Antibody variants against the YcgL domain of Noc_2718

A methionine on a target strand sits where the antibody's heavy and light chains meet, touched by both. The target is the YcgL domain of the putative HAD-like hydrolase Noc_2718 from Nitrosococcus oceani. All structures and binding outcomes here are computed, and none comes from an assay.

Target sequence: QSCAIYRSCKRNDSYLYVESQDDFSRVPGKLLEMLGKLEFVMRLELRPEISLAQANTREVMQMLREKGYFLQLSSREYRRS

Starting Fv: VH: QVQLQESGPGLVKPSETLSLTCTVSGFSISGNDWHWVRQAPGKGLEWLGVIDFDGSTKYNTPFTSRLTISVDTSKNQFSLKLSSVTAADTAVYYCARLEFFYFDHWGQGTLVTVSS VL: EIVLTQSPDFQSVTPKEKVTITCRASQSIYKALHWYQQKPDQSPKLLIKHANALESGIPSRFSGSGSGTDFTLTINSLEAEDAATYYCQQNYSSPATFGQGTKLEIK

Folding the sequences together gives this model.
Amino acid sequence: QSCAIYRSCKRNDSYLYVESQDDFSRVPGKLLEMLGKLEFVMRLELRPEISLAQANTREVMQMLREKGYFLQLSSREYRRS
Amino acid sequence: QVQLQESGPGLVKPSETLSLTCTVSGFSISGNDWHWVRQAPGKGLEWLGVIDFDGSTKYNTPFTSRLTISVDTSKNQFSLKLSSVTAADTAVYYCARLEFFYFDHWGQGTLVTVSS
Amino acid sequence: EIVLTQSPDFQSVTPKEKVTITCRASQSIYKALHWYQQKPDQSPKLLIKHANALESGIPSRFSGSGSGTDFTLTINSLEAEDAATYYCQQNYSSPATFGQGTKLEIK
Repeated sequence: QSCAIYRSCKRNDSYLYVESQDDFSRVPGKLLEMLGKLEFVMRLELRPEISLAQANTREVMQMLREKGYFLQLSSREYRRS
Repeated sequence: QVQLQESGPGLVKPSETLSLTCTVSGFSISGNDWHWVRQAPGKGLEWLGVIDFDGSTKYNTPFTSRLTISVDTSKNQFSLKLSSVTAADTAVYYCARLEFFYFDHWGQGTLVTVSS
Repeated sequence: EIVLTQSPDFQSVTPKEKVTITCRASQSIYKALHWYQQKPDQSPKLLIKHANALESGIPSRFSGSGSGTDFTLTINSLEAEDAATYYCQQNYSSPATFGQGTKLEIK
């Protein structure tokens, strides 16, 4: 499963996975508004053995195929403001 | 702010069990991946294992028979037990949080000496 | 297991010089290579994530480059406070592994 990963500048290191670089057409518009400016991080091939923080890689791969994106929220979002 | 702090006995006798606790503050322990890393005196960093966000554990191959990592959500803590220790287990032990592919927060480390 | 090999193991450096440290991965890890600084009696401190992204609060004289198997940490114009041991790290595939470290000393 090929993917491109972006970091949200607005949401303190939240990460957005999409199937192809620069293709956000399958991402809900309200989610894009919430994430704000996105900075490209890397392209990689997801495989079940890859270690993703706070996520099951097989489920992420399934969500990417089914919905076209996966959002990994930064654990910093837990902190009180 | 987020803080991780290791605690436990600094001296452990050979063949006994090394037991450490990492107390997490400023952060819920739930929903995160928690790691133990150690560093023998004058040596590099060695990954020991993880208890991930869903409670699953994974241990580095040399430690699979001796290492247990557990979490206590009510105390916001996770723990390490390493059984049957020898002098080779003398090290500074760090707890750490994994963010994406990297460790963004580390405890200050605690030296554990295995000696008679 | 993915082995990370750093070079050099040790380097004695004059202030204001440019310093380059390399890390080679035994298989492709794309850009999932991260750099840490560790000063004596301190825990590791994250410098560079994703091969080339500077962590917040880290001076701009630090930079990273590379992808696949070959990675470089660069310190442009070394400062006295940069004397430390530097480690590369991956957790692209379990187990997480670190390079053996590169110790920098100031002449």

Binder residues carry HC (heavy chain) or LC (light chain), and unprefixed residues, such as that methionine, M42, are the target's. Numbering is sequential along each chain.

Round 1 tries LC Y30E and LC N91H. The tyrosine lies against L44 and E45, and the asparagine grazes S51. The edits make predicted binding essentially no different, so the start remains the running best. In a shifted pose, LC E30 forms a salt bridge with R43 while HC F101 leaves L44 and L52, perhaps an even trade.

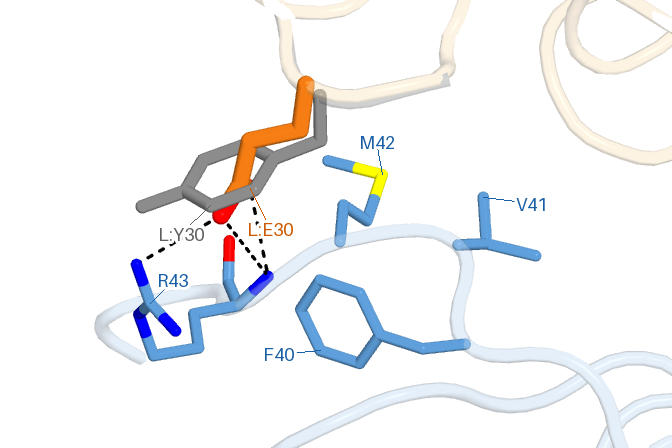
LC Y30E near F40, M42 and R43, with the old binder overlaid on the new pose, the old side chain gray, the new orange and target residues blue. Each close-up shows one of several predicted models, with close polar atoms joined by dashes; the text follows the consensus of the predictions, so the two can differ.

Round 2 tries HC S28L and HC F100L. The serine has no lasting contact, and the phenylalanine rests on I5 and Y15. One would expect this variant to bind more tightly than the running best, and both edits are kept. HC L100 retains Y15 and gains a backbone hydrogen bond with A53, while HC E99 reaches Y15 and HC L28 stays free. The smaller side chain may let CDR-H3 settle closer.

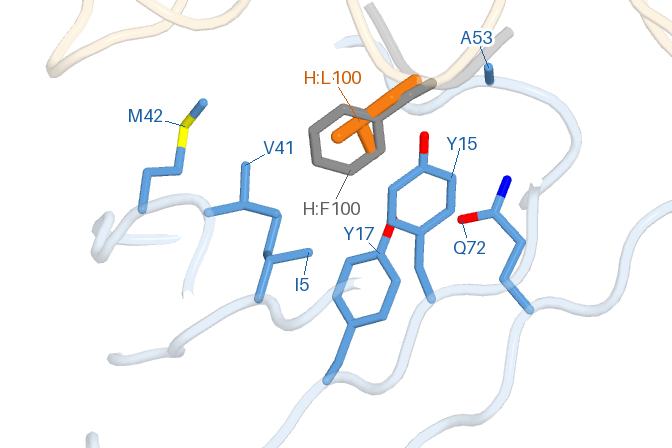
HC F100L beside I5, Y15 and A53.

Round 3 tries HC F27N and LC Y30F. The phenylalanine covers S75 and R76, and the tyrosine meets L44 and E45. With these edits, the modelled binder appears to fall far behind the running best. No reliable pose emerges, so contacts cannot explain the loss.

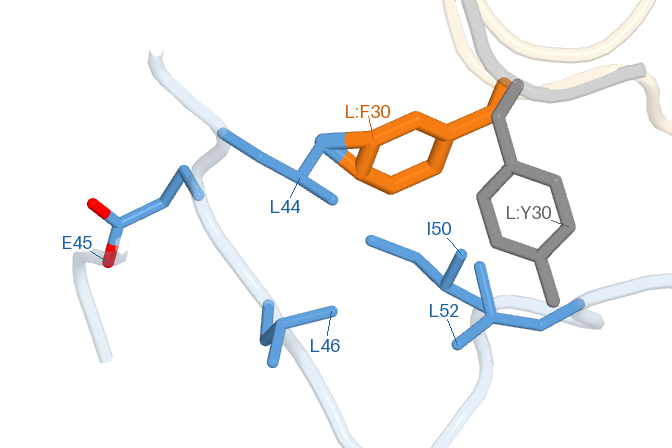
LC Y30F near L44 and E45, with the old binder overlaid on the new pose.

Round 4 tries HC D52K, at a CDR-H2 aspartate with no stable contact. The edit makes predicted binding stronger and is kept. The lysine hydrogen-bonds to the L52 backbone, probably because it offers both the reach and the donor group that aspartate lacks.

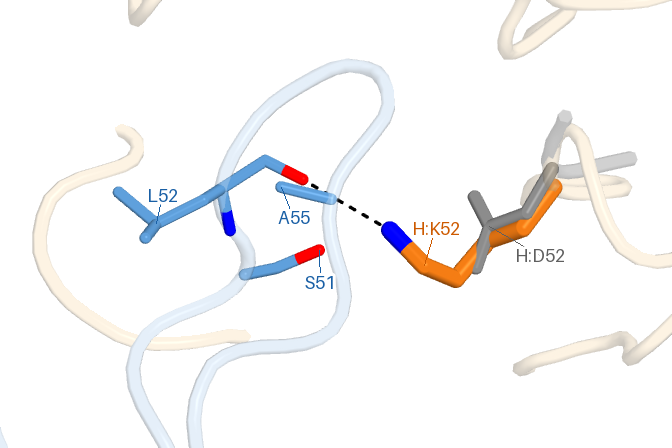
HC D52K beside S51, L52 and A55.

Round 5 tries HC K52L, replacing the lysine bonded to L52. One would expect weaker binding than for the running best, so lysine stays. Leucine finds no lasting contact, which suggests that this position rewards the amine more than bulk.

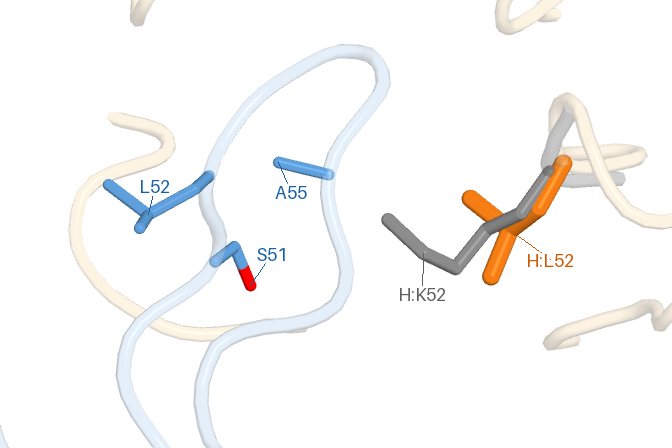
HC K52L beside S51, L52 and A55.

Round 6 tries HC L98V and LC S93I. The leucine touches A53 and bonds to Q54 through its backbone, and the serine brushes E49. The edited binder appears to outbind the running best in the prediction, and both edits carry forward. HC V98 keeps the Q54 bond, while LC I93 and HC F101 gain contact with I50. Better burial of that hydrophobic residue may contribute.

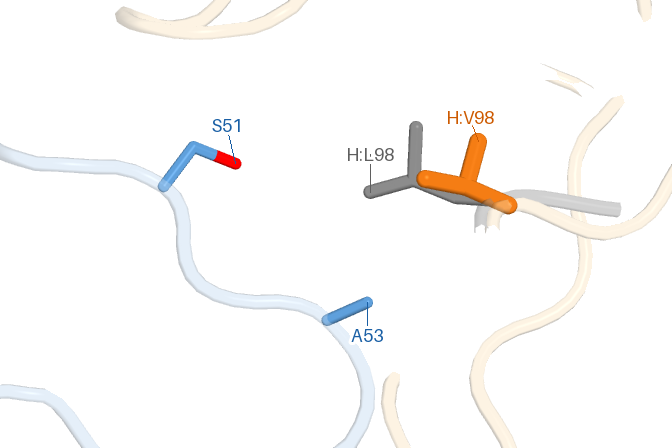
HC L98V beside S51 and A53.

Round 7 tries HC D54N and LC I93R. The aspartate has no regular partner, and the isoleucine leans on I50. The edits leave predicted binding about the same and are dropped. HC N54 stays free. LC R93 keeps I50 and pairs with E49, but nearby R47 may repel it enough to cancel the gain.

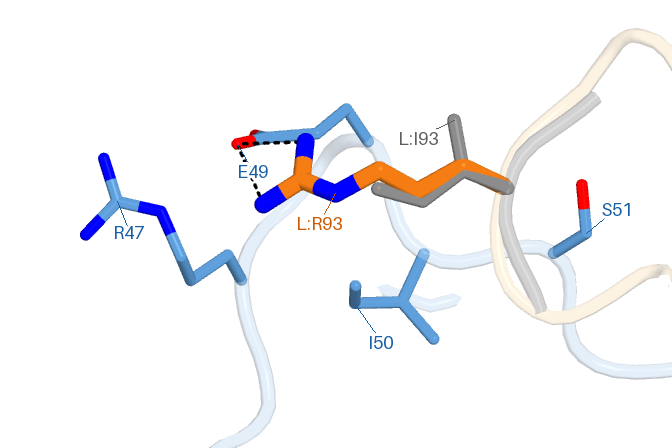
LC I93R among R47, E49 and I50.

Round 8 tries HC R97Q, LC A32G and LC H50I. The arginine hydrogen-bonds to S75, the alanine grazes M42, and the histidine covers V41 and M42. One would expect this variant to bind far more weakly than the running best. HC Q97 bonds to R76 instead, HC N32 loses Q54 and S75, LC G32 disengages, and LC I50 retains only M42. Loosening two regions together may explain the large drop.

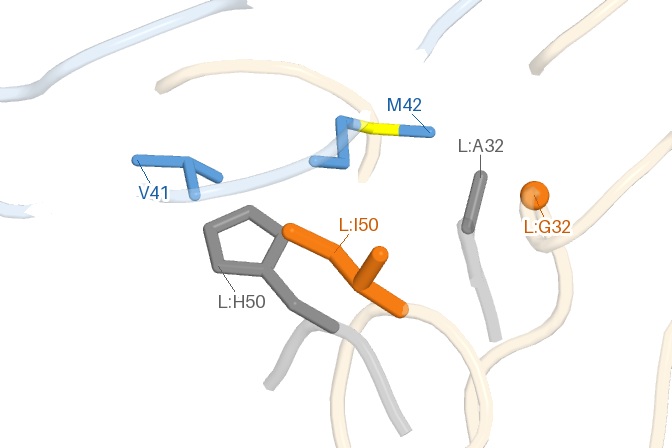
LC H50I and LC A32G beside V41 and M42.

Round 9 tries HC R97Y and LC A32I, again replacing the S75 partner and the alanine near M42. So edited, the modelled binder appears to underperform the running best. The tyrosine bonds to Q54 and the isoleucine meets M42, but HC L100 loses its A53 bond and LC Y30 leaves L44. The new side chains may displace neighbouring loops.

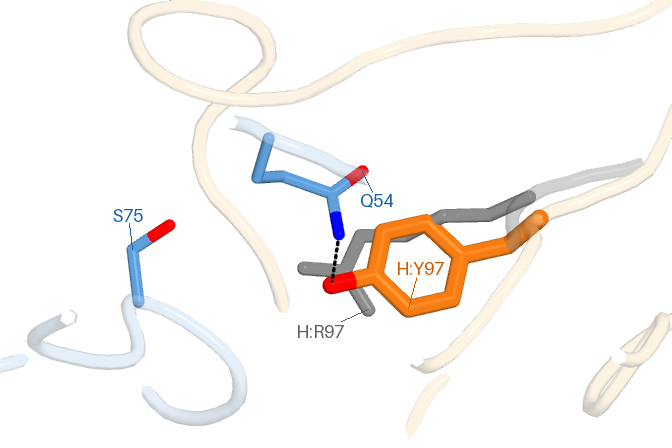
HC R97Y beside Q54 and S75.

Round 10 tries HC L28S and HC F53Y. The leucine now touches E77, and the phenylalanine spans Q54, A55 and N56. The pair makes no real difference to predicted binding and is set aside. The serine meets R79, and the tyrosine keeps Q54 and A55 while bonding to the N56 backbone. Either ring seems to fit.

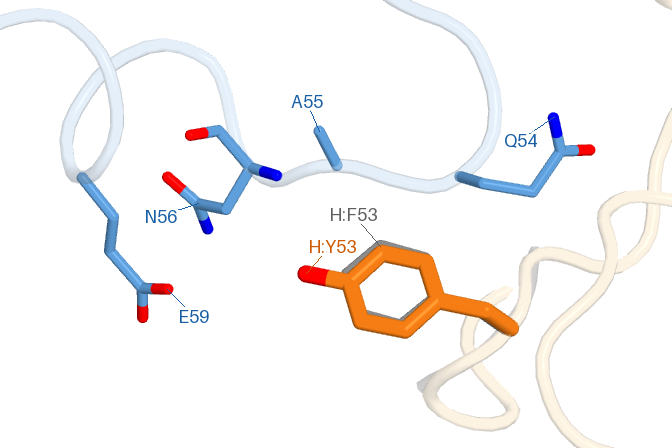
HC F53Y beside Q54, A55 and N56.

Round 11 tries HC F53N, LC I29V and LC Y30D. The phenylalanine lies along Q54 to N56, the isoleucine has no stable contact, and the tyrosine touches L44. One would expect a weaker binder than the running best. HC N53 holds only Q54, LC V29 stays free, and LC D30 still meets L44. Losing two aromatic surfaces is a plausible cause.

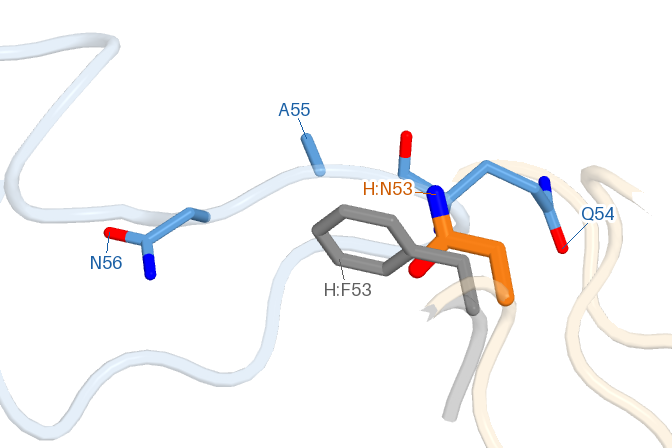
HC F53N beside Q54, A55 and N56.

Round 12 tries HC G26N and LC H50E. The glycine shares a backbone hydrogen bond with E77, and the histidine rests on V41 and M42. With both in place, the binder is predicted to roughly match the running best, which stands. LC E50 keeps those contacts and adds a salt bridge to R7, while HC N26 loses the E77 bond, possibly offsetting it.

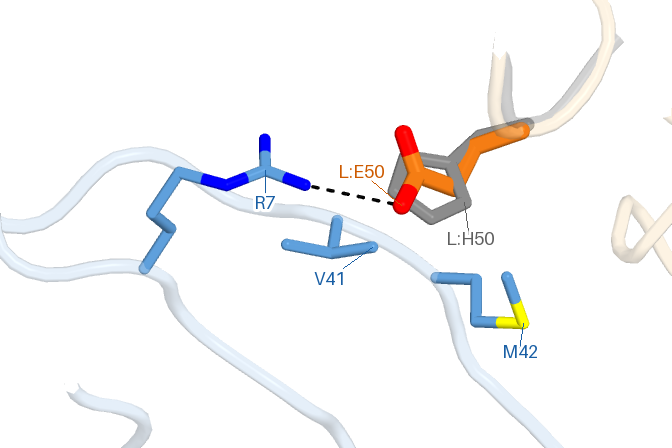
LC H50E beside R7, V41 and M42.

Round 13 tries HC E99N, LC N52Y and LC Y92L. The glutamate bonds to Y15 but crowds the acidic D13, the asparagine is free, and the tyrosine touches L44, I50 and the S51 backbone. The edits make predicted binding stronger, and all are kept. HC N99 hydrogen-bonds to D13 and Y15, and HC R97 forms a salt bridge with D13. LC Y52 bonds to the F40 and V41 backbone, and LC L92 retains I50 and S51. Eased repulsion and new bonds may both help, although HC D104 now approaches D13.

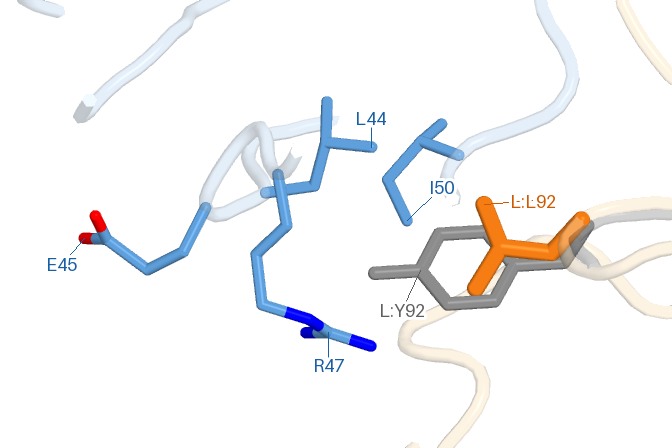
LC Y92L near L44, E45, R47 and I50.

Round 14 tries HC D33H and LC K31M. The aspartate touches A53 and bonds to the Q54 backbone, and the lysine lies on M42. One would expect this variant to bind more weakly than the running best. The methionine keeps M42. The histidine bonds to the L52 and A53 backbone, while HC K52 loses its L52 bond, so the ring may be displacing a useful neighbour.

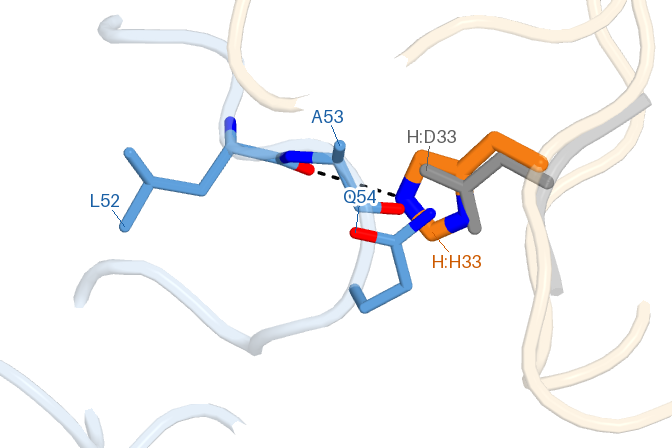
HC D33H beside L52, A53 and Q54.

Round 15 tries LC Y30E and LC I93R. The tyrosine contacts L44, and the isoleucine E49 and I50. With these edits, the modelled binder appears to trail the running best. LC E30 keeps L44 and bonds to the E45 backbone, but LC K31 and LC A32 leave M42. LC R93 sits near R47 without the salt bridge of round 7, which may leave the repulsion uncompensated.

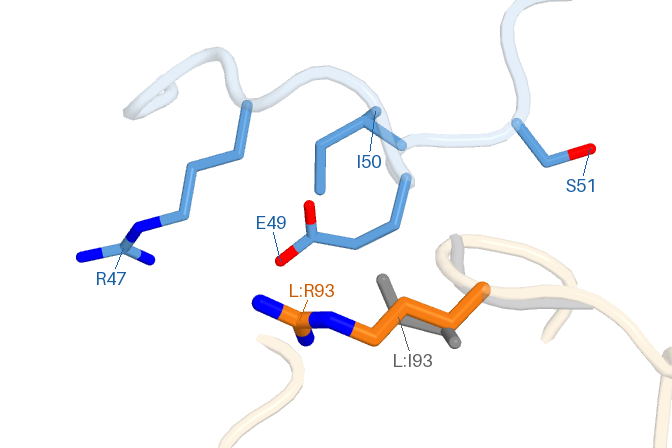
LC I93R among R47, E49 and I50.

Round 16 tries HC R97K, LC Y30R and LC H50W. The arginine pairs with D13, the tyrosine touches L44, and the histidine covers V41 and M42. The edits make predicted binding much weaker. The pose is too uncertain to show why.

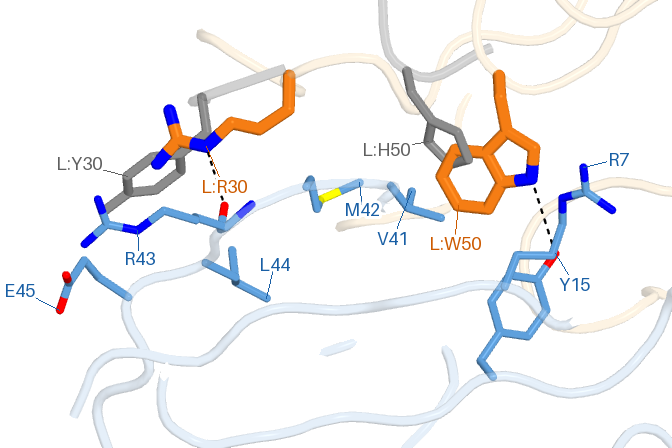
LC H50W and LC Y30R near V41, M42, R43 and L44.

Round 17 tries HC L28S and HC V98L. The leucine currently has no lasting contact, and the valine touches A53 and bonds to Q54 through its backbone. One would expect weaker binding than for the running best, so neither edit is kept. The serine meets E77, HC L98 lacks the Q54 bond, and HC N99 loses its Y15 bond. Since HC L28S is part of a tie in round 10, suspicion falls on the larger side chain at HC 98, though no variant isolates it.

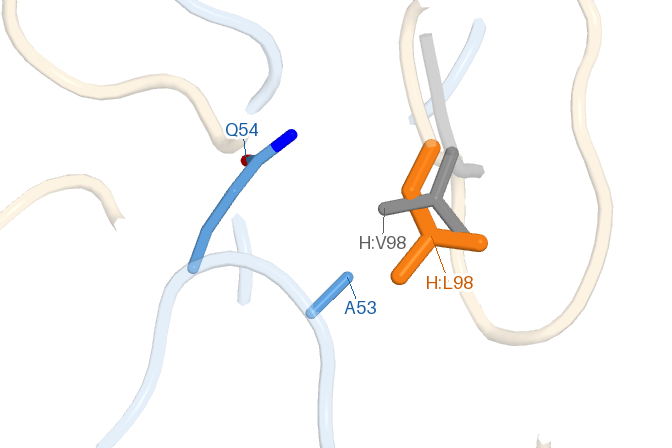
HC V98L beside A53 and Q54.

The overall best is the round 13 design, predicted to bind far better than the start. It carries HC S28L, HC D52K, HC L98V, HC E99N, HC F100L, LC N52Y, LC Y92L and LC S93I.

Final Fv: VH: QVQLQESGPGLVKPSETLSLTCTVSGFLISGNDWHWVRQAPGKGLEWLGVIKFDGSTKYNTPFTSRLTISVDTSKNQFSLKLSSVTAADTAVYYCARVNLFYFDHWGQGTLVTVSS VL: EIVLTQSPDFQSVTPKEKVTITCRASQSIYKALHWYQQKPDQSPKLLIKHAYALESGIPSRFSGSGSGTDFTLTINSLEAEDAATYYCQQNLISPATFGQGTKLEIK

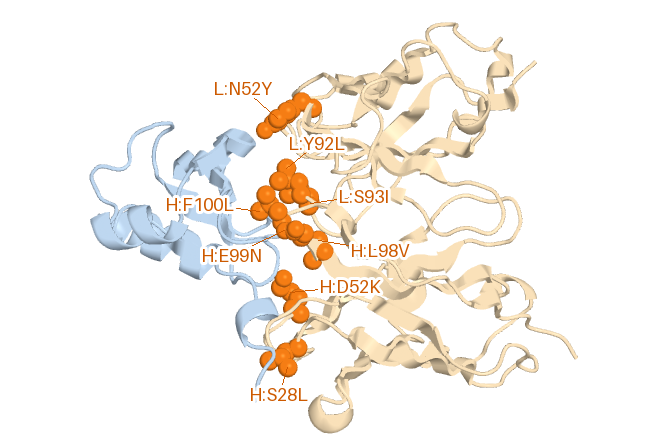
The final complex, with the target pale blue, the binder pale orange and side chains that differ from the start as orange spheres.

The predictions favor hydrophobic and aromatic cover around M42: HC F101 across M42, I50 and L52, HC L100 on I5 and Y15, LC H50 on V41 and M42, LC Y30 on L44, and LC L92 and LC I93 on I50. Along the loop from L52 to N56, they favor a long hydrogen-bond donor at HC 52, the only preference tested alone. Grouped edits also point to aspartate at HC 33, a ring at HC 53 and a compact valine at HC 98. Elsewhere they suggest a neutral amide at HC 99 and arginine at HC 97 facing D13, tyrosine at LC 52 for the strand backbone, and a ring at HC 27 against R76. The changes to avoid, by these predictions, are stripping the heavy-chain rings, crowding HC K52, and placing a charge beside a like charge, such as D13 or R47, without a compensating partner.